Student: What is the target, and where does the binder sit?

Tutor: It is bL21, a protein of the bacterial large ribosomal subunit. The site is a patch of strands and an adjoining loop, met mainly by the minibinder's second and fourth helices. The structures and binding effects here, however plausible, are computed rather than measured.

Student: The target sequence is: MYAVVETGGKQYRVAPGQKVRVDRLEGELGSEVTLDHVLVVVDDNHNLTAGNPTVAGAVVSARIVEQHRERKVLVFKYAKRKRRRVKTGSRHYYTTLHIGEIRN

The starting binder, our first reference, is: SEEELVREVEEMLEKYAGDPEKLFKEFREFARRNDPEAVERALQIAKKRLAERGGDESLIDTLIFIFPDFKEAKAEEEEEEEESQ

Backbone model:
């Protein structure tokens, strides 16, 4: 069973027990979050329920297990000529979610 | 042909833009009757074309996420047929 959810303008495929890296969400480590923009739910028999655009009443529970920023160009001070376009990595802030239940 | 598959994907996206559930069900049947590798390439090409003209990529992104499930379901059906022989 899995769902496709939308958060921060991006879509993610999520399943119970999975860890998923998403764009930064508000919350402290260990806190629970609810993803309520569920676009599709697919069960173990490949039966699909789709929303228009979201599945009414569907939610995914998750817990924040990591609040992190990954640095890609930390060394720009040492190689100033080489960091001209590293700006494309501007979305280094992320949250790792441990997916709980998919409720429909 | 590859171009025919791409056009079918694009036509389904346009025809069923207001009904995502019907779109995904129609896409499932399309994926069942065609080679999975060719369908995957057609999805990527259709997405690229949509992005180039500034269209809304939400529905095709969802198709790309669920396509592996349709591919797996097809493979499971083929295994069951072989076992029942």

What is the net effect of F65D on binding?

Tutor: A large predicted loss. The binder's Phe65, in helix 4, packs against the target's Val4, Gln11 and Arg13, with a backbone hydrogen bond to Arg13. With aspartate, no reliable complex emerges. A short, charged group probably cannot replace that nonpolar surface.

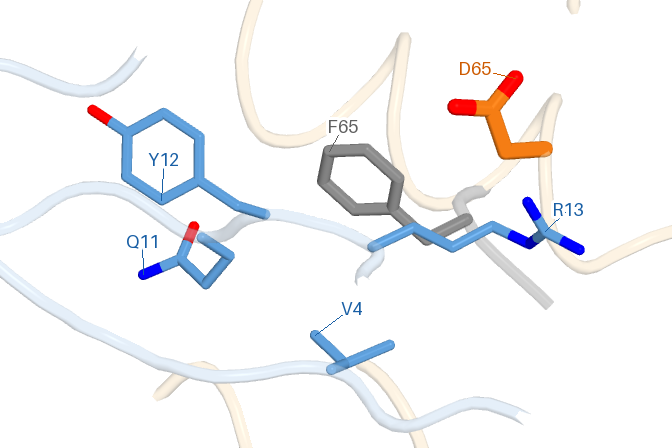
F65D beside the target's Val4, Gln11 and Arg13, with the old side chain gray, the new one orange and target residues blue. Throughout, dashed lines are the polar contacts of just the one model drawn; the text goes by what most predictions agree on, which may be fewer bonds.

Student: What consequence does E21I have?

Tutor: Predicted binding becomes weaker. Isoleucine rests on the target's Ala50, as glutamate does from this helix 2 position, but the binder's Gly18 loses its backbone hydrogen bond to the target's Asn52.

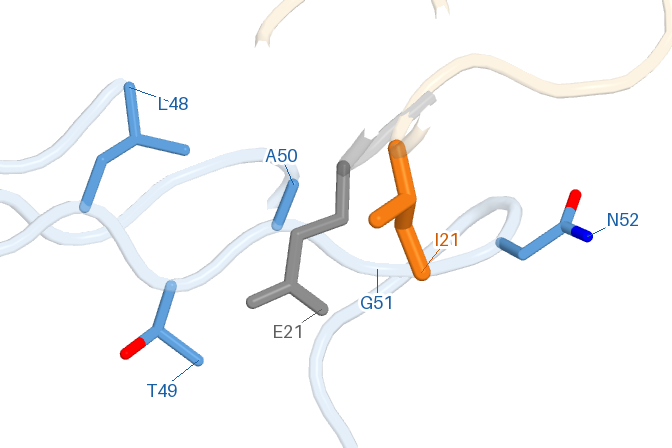
E21I near the target's Ala50 and Asn52.

Student: Which way does binding move with T62R?

Tutor: Sharply downward, in the prediction. The binder's Thr62, in helix 4, hydrogen-bonds to the target's Gln11 through both backbone and side chain. Arginine yields no dependable pose, perhaps because it is too long to fit.

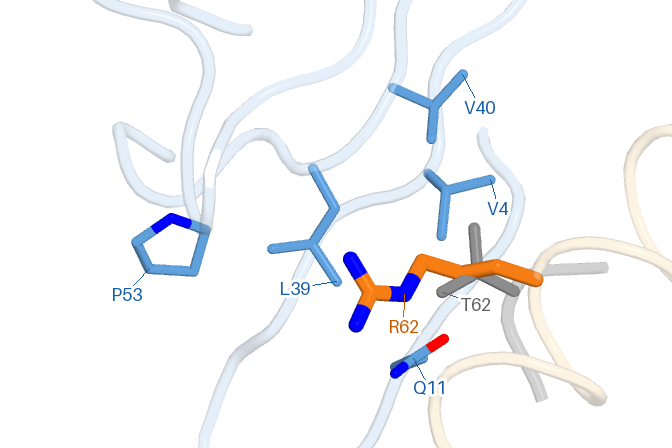
T62R near the target's Val4, Gln11 and Val40.

Student: How does E21W shift affinity?

Tutor: Predicted affinity drops. The large ring still contacts only the target's Ala50. As with isoleucine, added nonpolar bulk seems unhelpful here.

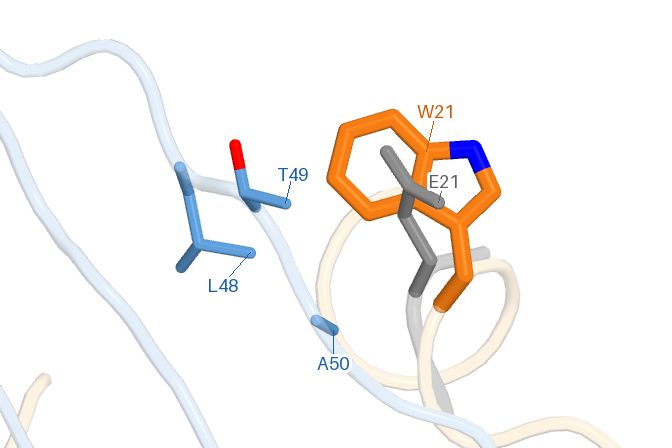
E21W beside the target's Leu48, Thr49 and Ala50.

Student: Does R28Q disrupt association?

Tutor: Yes, modelled association suffers. The binder's Arg28 reaches from helix 2 to hydrogen-bond with the backbone of the target's His46. Glutamine holds no lasting contact, probably for lack of reach.

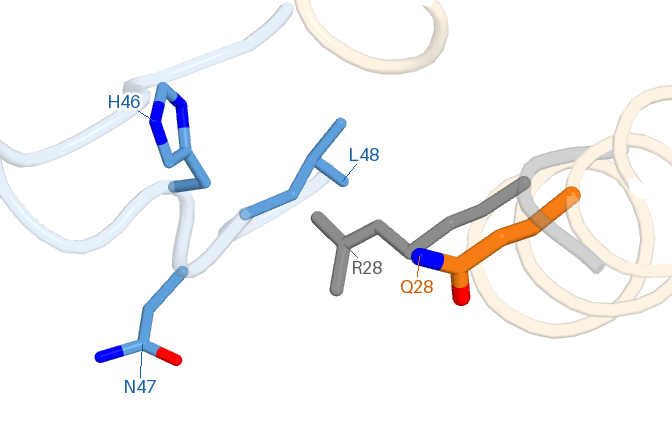
R28Q near the target's His46 and Leu48.

Student: Is E37D+S58R worth pursuing?

Tutor: Yes, it is predicted to bind better and becomes the reference. Binder position 37, in helix 3, has no stable target contact either way. In helix 4, Arg58 keeps serine's backbone hydrogen bond to the target's Gln11 but loses the side-chain one. The binder's Glu72 and Glu76 gain packing against the target's His46. With two edits together, neither can be credited alone.

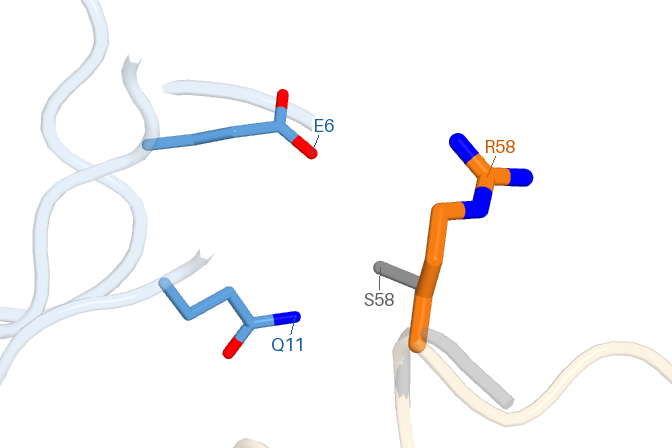
S58R near the target's Glu6 and Gln11.

Student: What is the net effect of K47H?

Tutor: A predicted gain, so it joins the reference. Neither lysine nor histidine at this helix 3 position steadily touches the target, so the contacts leave the gain unexplained.

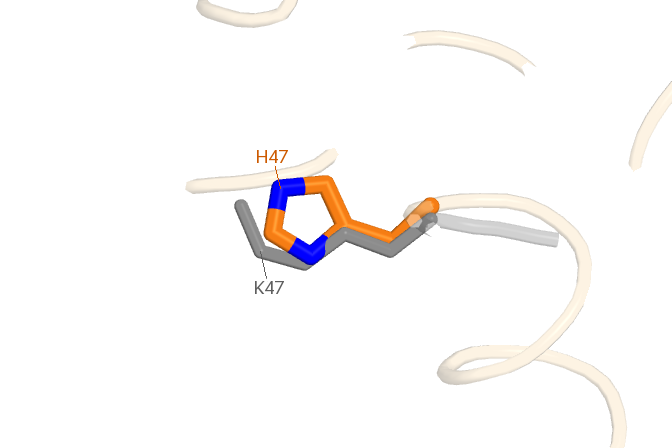
K47H, with no target residue close enough to draw.

Student: What does R58L do to binding?

Tutor: Predicted binding becomes much weaker, although the backbone hydrogen bond to the target's Gln11 survives. The contacts don't explain this. Possibly polar side chains such as serine and arginine suit the neighborhood of the target's Gln11 and acidic Glu6 better than leucine does.

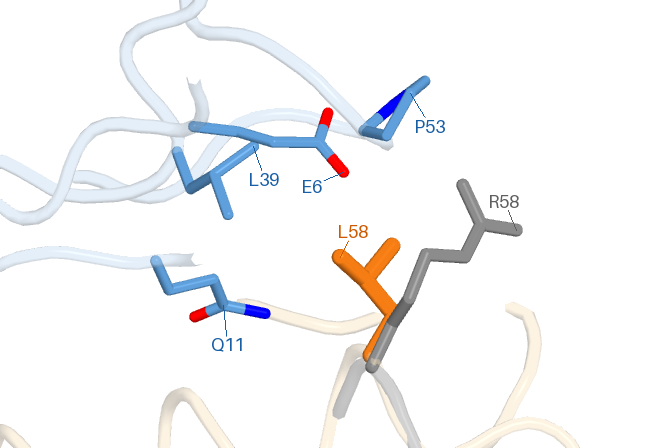
R58L near the target's Glu6, Gln11 and Leu39.

Student: In which direction does D69R take binding?

Tutor: Steeply downward, as modelled. The binder's Asp69, in helix 4, lies against the target's Tyr2 and His46 and hydrogen-bonds to the histidine. Arginine leaves the pose uncertain. It may be too long, or be repelled by the target's nearby Arg13.

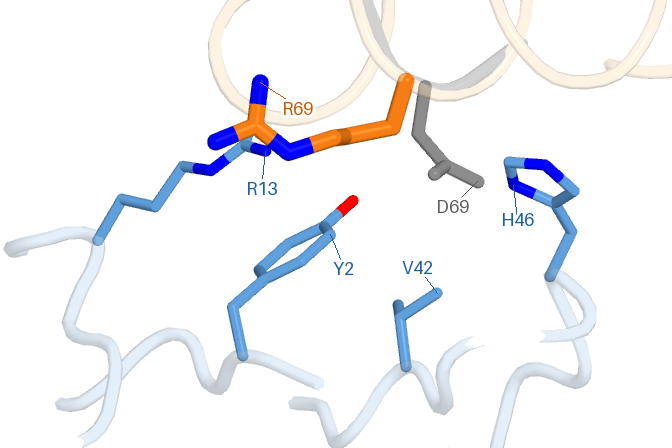
D69R laid onto the earlier design's pose, near the target's Tyr2, Arg13 and His46.

Student: Which way does P20N shift affinity?

Tutor: Predicted affinity falls a long way. The binder's Pro20, in helix 2, packs against the target's Asn52. Asparagine trades that for a hydrogen bond to the target's Gly51 backbone, and the binder's Glu76 stops packing on the target's His46. Proline's shape and rigidity may matter more than the new bond.

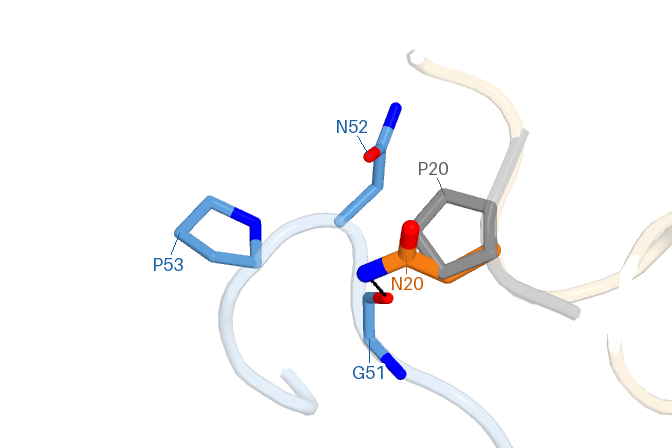
P20N beside the target's Gly51, Asn52 and Pro53.

Student: Does T62Y disrupt association?

Tutor: Yes, severely in the prediction. Threonine's bonds to the target's Gln11 give way to no credible pose. Tyrosine and arginine differ chemically but are both large, which suggests limited room.

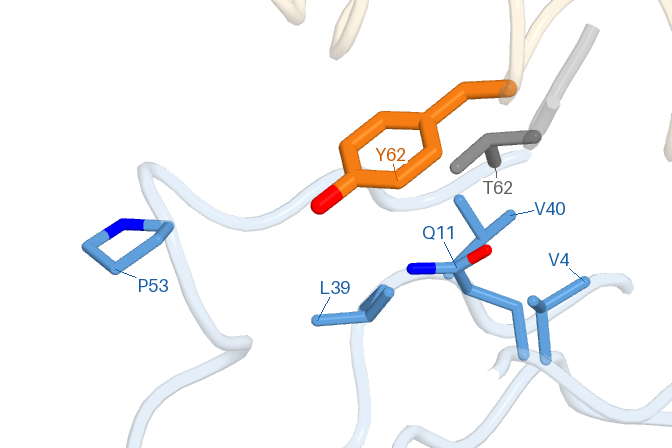
T62Y near the target's Val4, Gln11 and Val40.

Student: Is F65I worth pursuing?

Tutor: Yes, predicted binding improves, and it becomes the reference. Phenylalanine by now touches the target's Val4, Gln11, Tyr12 and Arg13. Isoleucine keeps only Val4 and Gln11, and drops the backbone bond to Arg13. Fewer contacts hardly explain a gain, but alongside F65D this suggests that nonpolar character matters and a ring is optional.

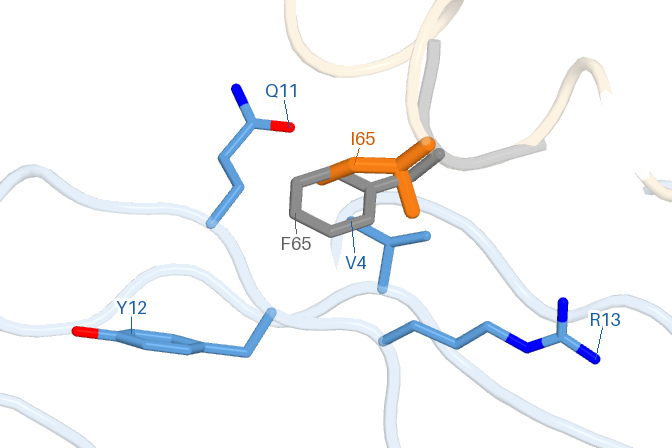
F65I beside the target's Val4, Gln11, Tyr12 and Arg13.

Student: What is the net effect of I66W?

Tutor: A large predicted loss. The binder's Ile66, in helix 4, only grazes the target's Tyr2, Val4 and Leu48. Tryptophan packs on Leu48, while the binder's Thr62 gains the target's Val40 and its Asp69 bonds to Tyr2. But the binder's Phe24, Asp69 and Phe70 lose their packing on the target's Ala50, His46 and Leu48, respectively. The ring probably displaces its neighbors.

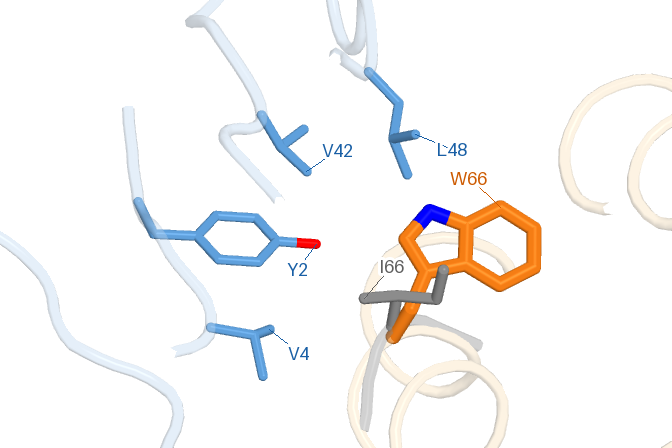
I66W near the target's Tyr2, Val4 and Leu48.

Student: What consequence does E21Q have?

Tutor: Essentially none for predicted binding, so the reference stays. Glutamine extends the packing from the target's Ala50 to Leu48 and Thr49, and hydrogen-bonds to the Leu48 and Ala50 backbones. The extra contacts bring no advantage, but the position appears to prefer polar side chains to isoleucine or tryptophan.

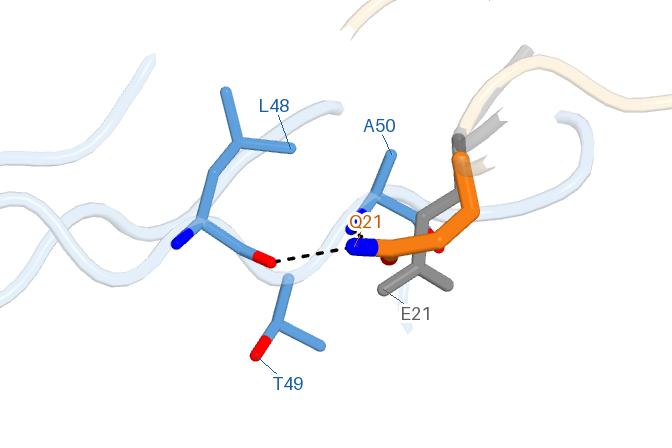
E21Q beside the target's Leu48, Thr49 and Ala50.

Student: Which way does binding move with E76Q?

Tutor: Neither way appreciably, as computed, and the edit is not kept. This helix 4 position loses its hydrogen bond to the target's His46, and the binder's Asp69 and Ala73 also let go of that histidine. New hydrogen bonds may compensate, from the binder's Asp69 to the target's Tyr2 and its Glu21 to the target's Ala50 backbone.

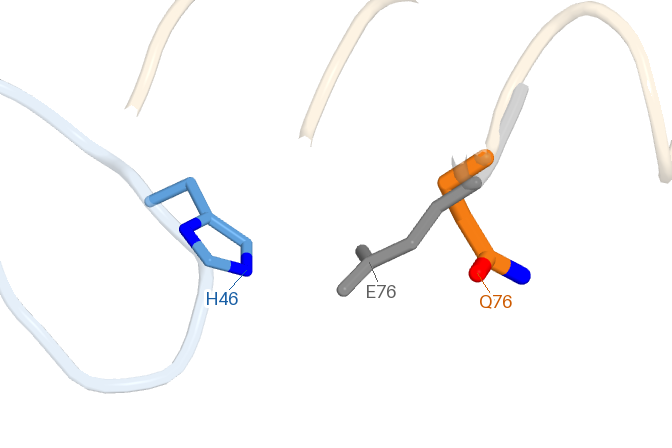
E76Q near the target's His46.

Student: How does A73Q shift affinity?

Tutor: Predicted affinity rises, giving a new reference. Like alanine, glutamine packs from helix 4 against the target's His46. The binder's Asp69 leaves His46 and bonds to the target's Tyr2, its Glu21 bonds to the target's Ala50 backbone, and its Glu76 loses the His46 bond. E76Q shows similar shifts without a gain, so the longer side chain may simply cover the histidine better.

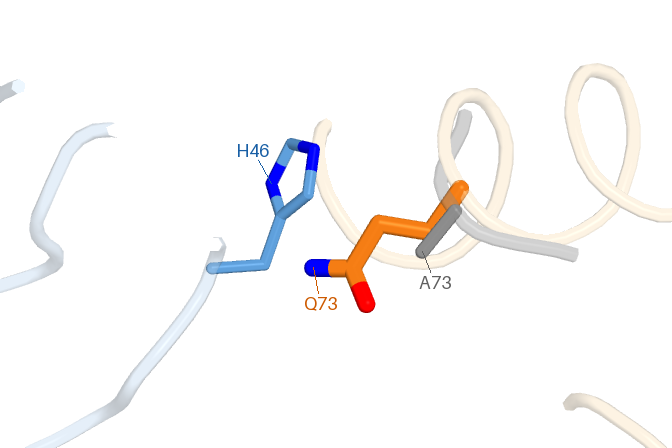
A73Q beside the target's His46.

Student: Does F70V disrupt association?

Tutor: Yes, predicted association is far weaker. The binder's Phe70, in helix 4, packs against the target's Leu48, whereas valine makes no lasting contact. It is nonpolar but apparently too short.

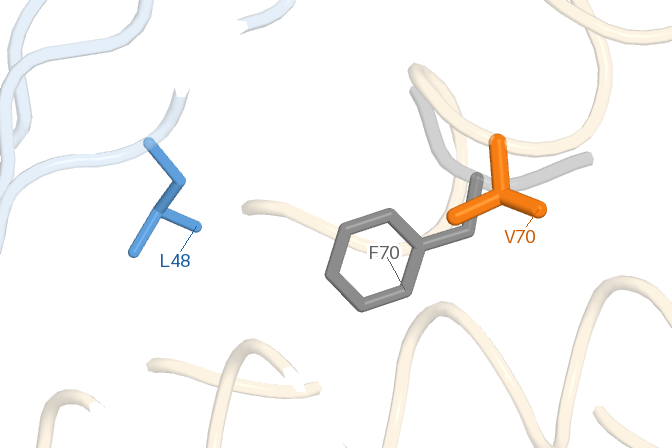
F70V near the target's Leu48.

Student: Which design is best overall?

Tutor: The one carrying E37D+K47H+S58R+F65I+A73Q. It is predicted to bind far better than the start, with a confidently modelled interface. Its sequence is: SEEELVREVEEMLEKYAGDPEKLFKEFREFARRNDPDAVERALQIAHKRLAERGGDERLIDTLIIIFPDFKEQKAEEEEEEEESQ

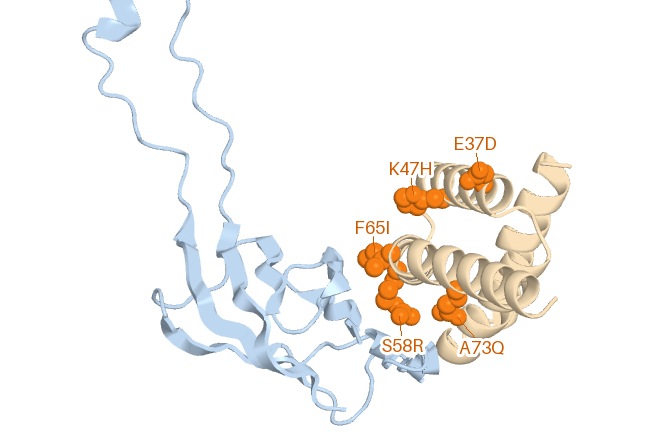
The final complex, with the target pale blue, the binder pale orange and the side chains that differ from the start as orange spheres.

Student: So what does this target want from a binder?

Tutor: The predictions favor nonpolar cover for the target's Val4, Val40, Leu48 and Ala50. The binder supplies it with Phe70, the unvaried Phe24, and Ile65, which also touches the target's Gln11 and Arg13 in the final complex.

Around that, they favor a small, polar Thr62 and a polar residue at binder position 58, both bonding to the target's Gln11. The binder's Asp69 serves the target's Tyr2, its long Arg28 and its Gln73 meet the target's His46, and its Pro20 rests on the target's Asn52. Binder position 21 takes glutamate or glutamine.

In the binder, they disfavor large side chains at 62 and 66, nonpolar ones at 21 and 58, aspartate at 65, arginine at 69, asparagine at 20, and shortening at 28 or 70. Extra contacts alone do not ensure better predicted binding.